The target is the growth inhibitor PemK from Alphaproteobacteria, a member of a family of toxins found in bacterial toxin-antitoxin systems.

Target sequence: MSFPEPKPGLVIRYDYLWTHETARGQDQGKDRPACLVAASDSVLRPRYVVLLPITHTPPSGDTVGIEIPPKVKAAIGLDDVPSWVIVSEHNVDEWPSGGVSPVPGKAGVFAYGFIPPGLFSQIKAEFVALARQKKSAAVRR

The binder is a nanobody (VHH), and it starts as: QLQLVESGGGLVQAGGSMRLSCAASRNIGRYIMGWHRQAPGKQRELVAKILLELPFYADSVKGRFTISRDNTKNTVYLQMNSLKVEDTAVYYCAAEDSIRQIRYWGQGTQVTVSS

Modelled complex:
Amino acid sequence: MSFPEPKPGLVIRYDYLWTHETARGQDQGKDRPACLVAASDSVLRPRYVVLLPITHTPPSGDTVGIEIPPKVKAAIGLDDVPSWVIVSEHNVDEWPSGGVSPVPGKAGVFAYGFIPPGLFSQIKAEFVALARQKKSAAVRR
Amino acid sequence: QLQLVESGGGLVQAGGSMRLSCAASRNIGRYIMGWHRQAPGKQRELVAKILLELPFYADSVKGRFTISRDNTKNTVYLQMNSLKVEDTAVYYCAAEDSIRQIRYWGQGTQVTVSS
Repeated sequence: MSFPEPKPGLVIRYDYLWTHETARGQDQGKDRPACLVAASDSVLRPRYVVLLPITHTPPSGDTVGIEIPPKVKAAIGLDDVPSWVIVSEHNVDEWPSGGVSPVPGKAGVFAYGFIPPGLFSQIKAEFVALARQKKSAAVRR
Repeated sequence: QLQLVESGGGLVQAGGSMRLSCAASRNIGRYIMGWHRQAPGKQRELVAKILLELPFYADSVKGRFTISRDNTKNTVYLQMNSLKVEDTAVYYCAAEDSIRQIRYWGQGTQVTVSS
């Protein structure tokens, strides 16, 4: 198995399920880039990961997100369309996850790469602030 | 380096409540804090943990147990309600540094639930 070690800041291809999709009765998401904001250690099972979706849709209304700079997107092999990491909702899953897919066009490669430390610290801080207020909606996979 | 000391265990009747405390020797804000338990003849299992302010619970304790922490007191709590005989175990506090893959354990506190 060539699954990456689930570390904070890792960007993977994941079957992310939006809260609005769950509200409409869906139990399958869409394959998209997602950022691991948190992972428990590997010693005892189950091992949990917390995933944030990456989207081309700018945040609006109650949606909170952080734009990924074009240089970061290029460095980890994301497309050149403006993208945001959404922090106002998340999926929780066990690792390894059946929702993980190879990066498009790269058989056997399951990770884009890591969000740089400075940007990740911002993403984590925004997520934690919302989580403390119960303003990051969870979908349990 | 990091020392964890559990307290609050003891004997309680089924259906009762108990709160465990875990005092840490240093600031706990950077660690993933959690509770595990080990019943006689069984492997140690996760009970609850806090991952970036998100609580996670084993299925067997969901709705009955609540994990919380007070960073100003460097203390983590486990509120256990509606206790069952099956909850009888030694309960251990754990602190995880997921970046370094280091975990610290307390010495444990016995919880015994009588019918």

The site on PemK combines strand residues (V37, A38, A39, Y48, V50, H90, V92), helix residues (K124, F127, V128, A131, R132) and a loop running from S40 to R47. Numbering is sequential along each chain, with no antibody scheme, and swap positions always refer to the binder. Every structure here, and every gain or loss in binding, is a computational estimate rather than a measurement.

Each mutant is compared with the parent sequence, meaning the best design so far. The starting nanobody cannot be placed reliably on PemK, so its residues have no contacts to report.

The first mutant changes L to Y at positions 51 and 52 and L to S at position 54, all in CDR2, along with R to V at position 103 in CDR3. Given these swaps, predicted binding drops. The placement stays uncertain, and the loss cannot be assigned to any one swap.

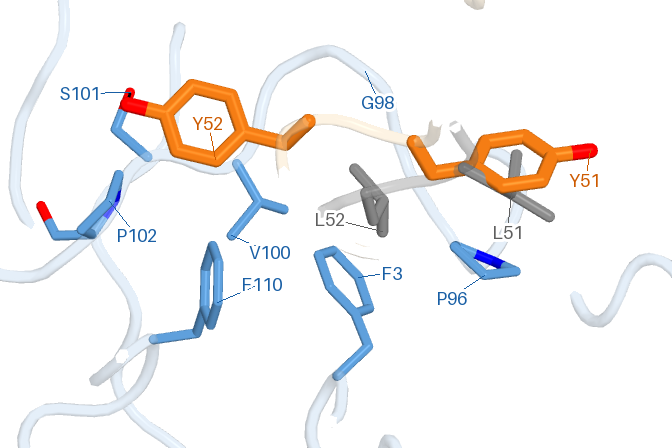
L to Y at positions 51 and 52 near target F3, P96 and F110, with the old binder laid onto the new pose, old side chains gray, new ones orange and target residues blue. Here and below, any dashes link polar atoms that lie close in one sampled model; a bond that most other predictions lack is treated as absent in the text.

Next comes Q to R at position 101, replacing a neutral amide in CDR3 with a positive charge. This variant shows poorer binding in the prediction. Neither version has a trustworthy pose that could explain why.

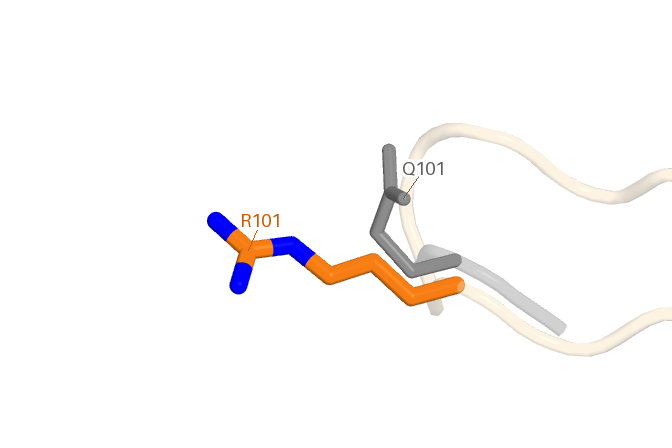
Q to R at position 101, with the old binder laid onto the new pose and no target residue near enough to draw.

With L to M at position 52 and R to H at position 103, computed binding weakens. Methionine is more flexible than leucine, and histidine is shorter than arginine and mostly neutral, but without a settled pose the cause is unknown.

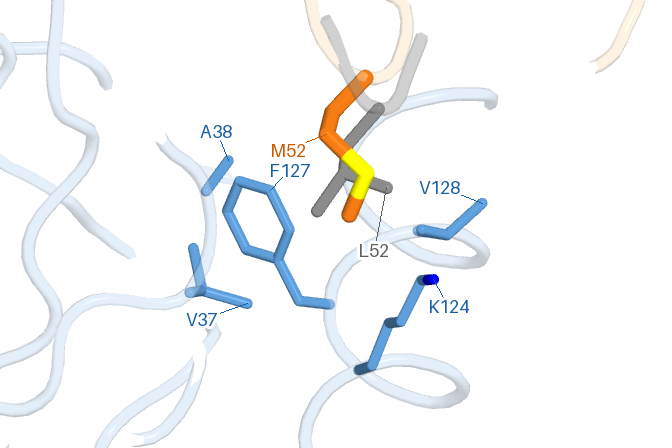
L to M at position 52, beside target A38, K124, F127 and V128.

S to Y at position 98 and Q to E at position 101 add a ring and a negative charge to CDR3. Given this pair, modelled binding falls. There are again no dependable contacts to interpret.

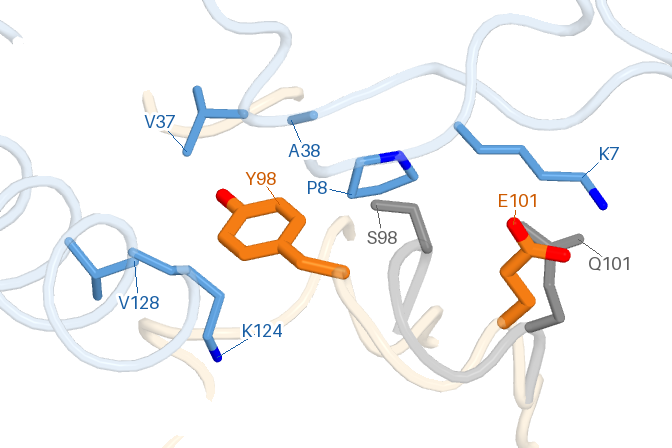
S to Y at position 98 and Q to E at position 101 near target K7, V37 and K124, with the old binder overlaid on the new pose.

In CDR2, E to D at position 53 shortens an acid, while F to Q at position 56 trades a ring for an amide. The variant is predicted to bind more poorly. Its pose is unresolved, and the two effects cannot be separated.

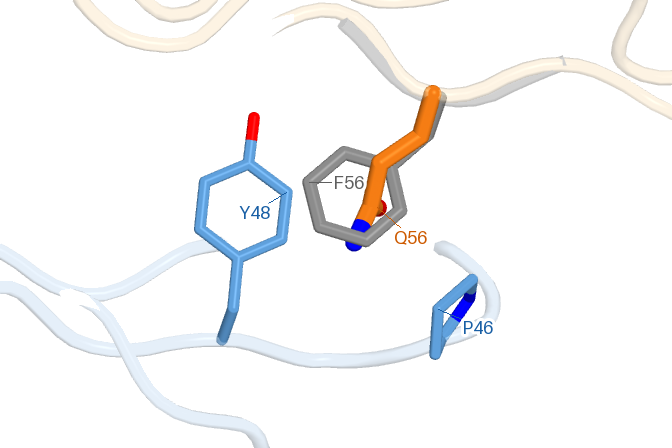
F to Q at position 56 near target P46 and Y48, with the old binder overlaid on the new pose.

With L to E at position 52 alone, binding is expected to weaken. No reliable pose emerges, though the result hints that a hydrophobic side chain suits this position better than an acid.

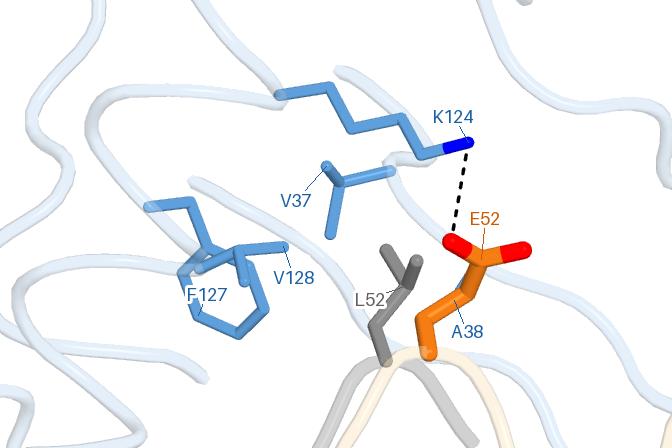
L to E at position 52, with target V37, A38, K124, F127 and V128.

L to F at position 54 keeps the side chain hydrophobic but makes it larger and flatter. Predicted binding to PemK declines. Shape may matter here, although the placement is too doubtful to confirm it.

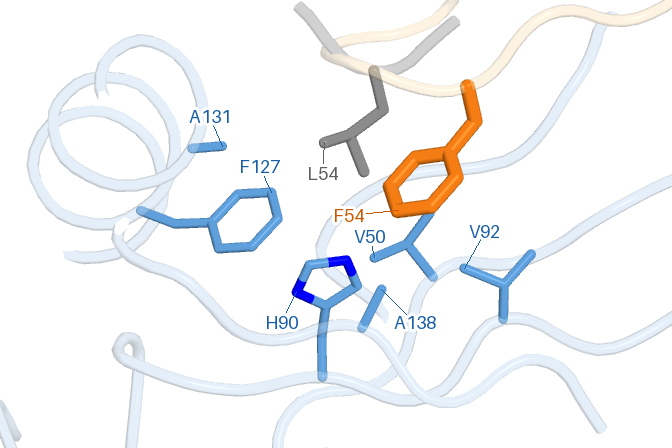
L to F at position 54, among target V50, H90, V92 and F127.

Another mutant pairs I to L at position 32, in CDR1, with L to F at position 51. It shows poorer computed binding and still lacks a settled pose. Preserving hydrophobic character is apparently no guarantee that a swap is harmless.

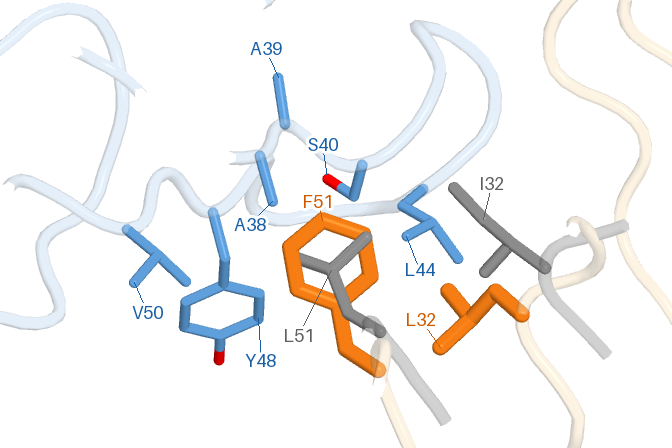
L to F at position 51 and I to L at position 32, near target A38, S40, L44 and Y48.

With L to D at position 52, which introduces the shorter acid, modelled binding weakens. Contacts remain undefined, but both acids have now lost to leucine, suggesting that negative charge is unwelcome here.

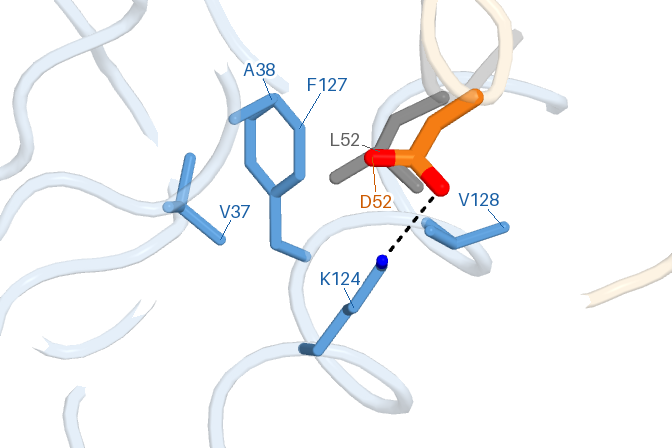
L to D at position 52, beside target A38, K124, F127 and V128.

R to V at position 103 now appears alone, replacing a long, charged side chain with a small hydrophobic one. Predicted binding rises. The nanobody takes up a credible pose, in which its V103 rests against target L44. Valine plausibly makes a better neighbor for that leucine than arginine does. The same swap was in the first mutant, where the CDR2 changes seem to have masked its benefit. V103 joins the parent sequence.

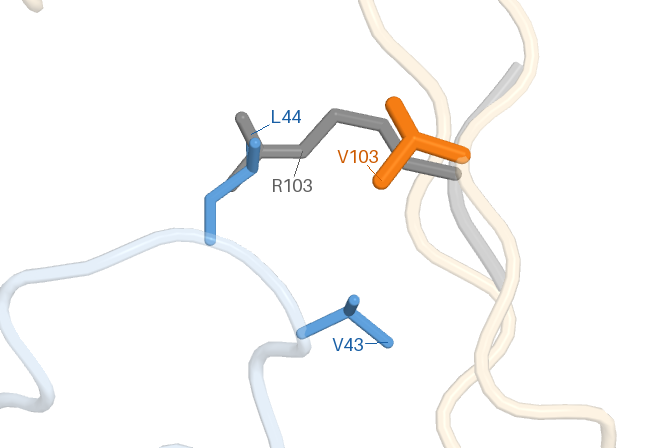
R to V at position 103 near target V43 and L44, with the old binder laid onto the new pose.

The next swaps are K to L at position 49 and E to V at position 53. The old lysine grazes target S40, P46 and Y48, and the glutamate lies against target V128 and R132. This variant shows better predicted binding. Binder L49 only brushes target Y48, while V53 keeps the glutamate's helix partners and adds target A131. Valine probably suits the nonpolar surface of V128 and A131, even with an arginine nearby, but removing the lysine from the interface could also help. Both swaps enter the parent sequence.

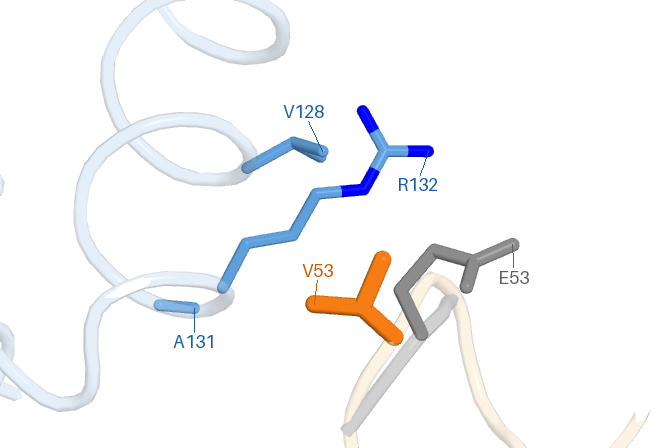
E to V at position 53, with target V128, A131 and R132.

Four swaps then arrive together: L to V at position 51, V to Y at position 53, F to L at position 56 and S to N at position 98. In the parent sequence, L51 meets target A38 and A39, V53 sits on the helix, F56 lies against target Y48 and V92, and S98 skims target D41. With these swaps, computed binding weakens sharply, and the binder can no longer be placed reliably. Reshaping several hydrophobic contacts at once likely spoils the fit.

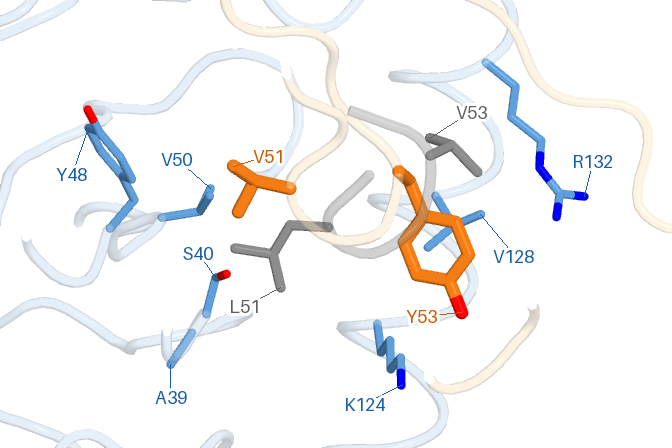
L to V at position 51 and V to Y at position 53, near target A39, Y48, V128 and R132.

L to V at position 51, taken alone, shortens the side chain that rests on target A38 and A39. Predicted binding drops. Valine makes only glancing contact with those alanines and target S40, so leucine's extra reach seems to matter. The loss is smaller than in the previous mutant, implying that the other swaps contributed there.

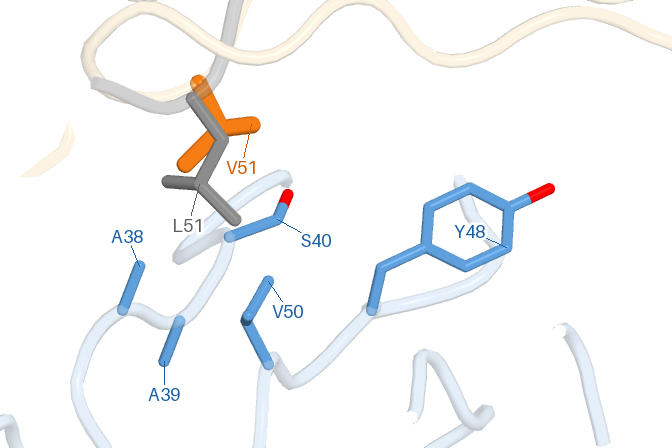
L to V at position 51, beside target A38, A39 and S40.

F to Y at position 56 adds a hydroxyl to the ring that lies against target Y48 and V92. The variant shows poorer modelled binding. The tyrosine holds no consistent contact with PemK, and a new contact between binder L51 and target V50 does not make up for it. The hydroxyl may be hard to accommodate where the plain ring fits.

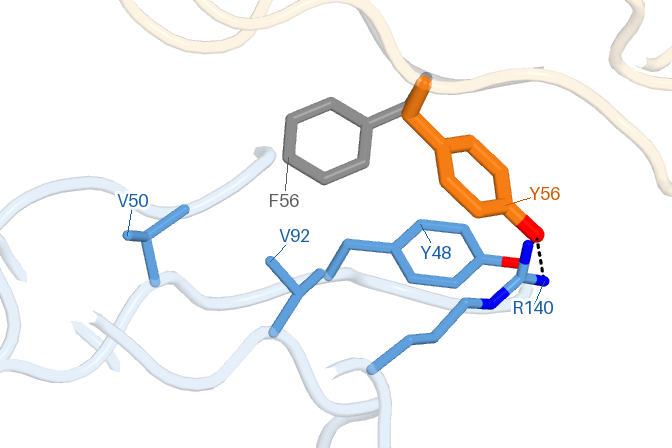
F to Y at position 56, with target Y48, V50, V92 and R140.

F to Y at position 56 returns alongside S to R at position 98, altering both the ring on target Y48 and V92 and the serine that skims target D41. With this pair, predicted binding weakens greatly and the pose becomes unreliable. The loss exceeds that from tyrosine alone, so arginine appears to hurt in this setting, though no contacts are available to show how.

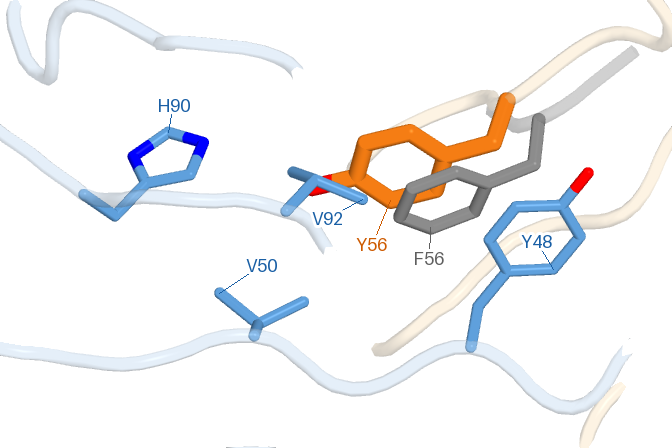
F to Y at position 56, among target Y48, V50, H90 and V92.

L to Y at position 52 and V to W at position 53 enlarge two residues facing the helix. The leucine nestles among target A38, K124, F127 and V128, and the valine meets target V128, A131 and R132. Computed binding falls steeply, leaving no dependable pose. Two adjacent aromatic side chains are probably too bulky for this surface, although neither is tested alone.

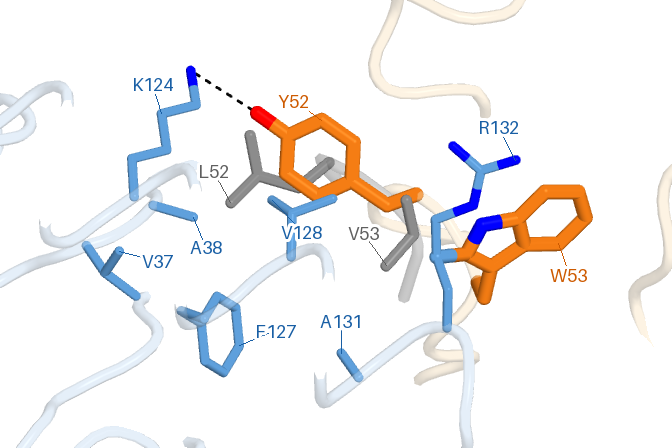
L to Y at position 52 and V to W at position 53, near target K124, F127, V128 and R132.

I to A at position 32 trims a side chain that leans on target S40. This variant is expected to bind more poorly. Alanine keeps no lasting contact with the target, presumably because it is too short to reach the loop.

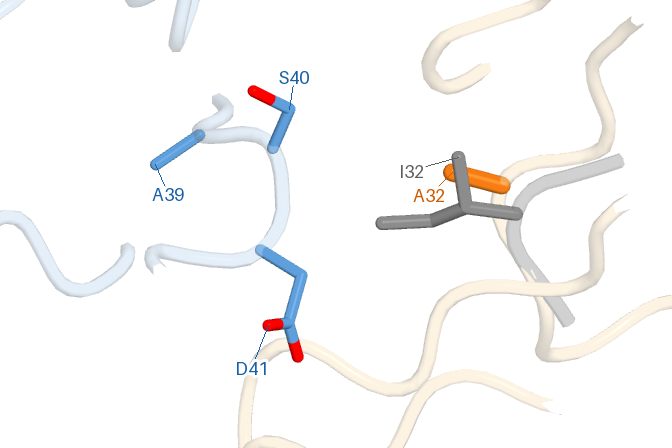
I to A at position 32, with target A39, S40 and D41.

Another mutant combines I to E at position 32, L to F at position 49, E to H at position 96 and S to R at position 98. Beforehand, I32 leans on target S40, L49 brushes target Y48 and S98 skims target D41. Binder E96 lies against target D41 and S42, hydrogen bonding to the backbone of both and to the S42 side chain. With these swaps, predicted binding improves, and all four are carried forward.

Binder F49 now rests on target S40 and L44. H96 hydrogen bonds to target D41 and lies against both D41 and L44. R98 presses on target D41 and hydrogen bonds to the backbone of target A39. There are apparent costs: E32 only grazes target A39, S40 and D41, R98 sits near the like charge of target R47, and binder W105 loses its contact with target L44. The gain may come from covering the loop with a larger ring and giving the acidic D41 more suitable neighbors than a glutamate. No single swap can take the credit, and the earlier result with R98 suggests that its value depends on the surrounding residues.

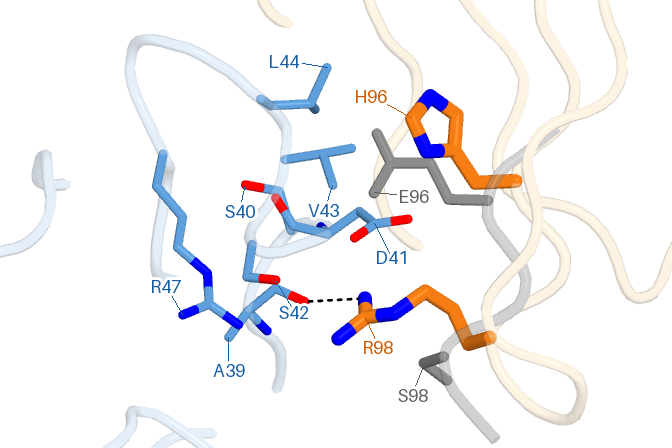
E to H at position 96 and S to R at position 98, near target A39, D41, L44 and R47.

This mutant is the best design overall: QLQLVESGGGLVQAGGSMRLSCAASRNIGRYEMGWHRQAPGKQRELVAFILLVLPFYADSVKGRFTISRDNTKNTVYLQMNSLKVEDTAVYYCAAHDRIRQIVYWGQGTQVTVSS

It differs from the start by E32, F49, V53, H96, R98 and V103. Its predicted binding is far better than that of the starting nanobody, though confidence in the modelled interface is only moderate.

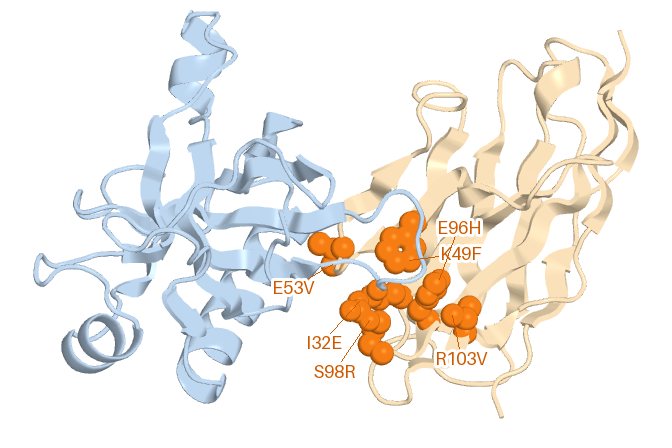
The whole final complex, with PemK pale blue, the binder pale orange and the side chains that differ from the start as orange spheres.

The predictions favor a binder with a closely fitted hydrophobic CDR2 spread across PemK's strands and helix. That means a leucine at position 51 to reach target A38 and A39, another at 52 for target A38, F127 and V128, and a third at 54 for target V50, H90 and F127. A compact valine at 53 sits by target A131 and R132, and phenylalanine at 56 covers target Y48 and V92.

Along the target's loop, they favor a mix of hydrophobic contact and hydrogen bonding. Binder F49, H96 and R98 supply this around target A39, S40, D41 and L44, though they are supported only as a set that also includes E32. Valine is preferred to arginine at position 103.

The predictions argue against acids at 52, shortening to valine at 51 or alanine at 32, phenylalanine at 54, a hydroxyl on the ring at 56, and large aromatics at 52 and 53 together. On this surface, the size and shape of a side chain appear to matter as well as its hydrophobicity.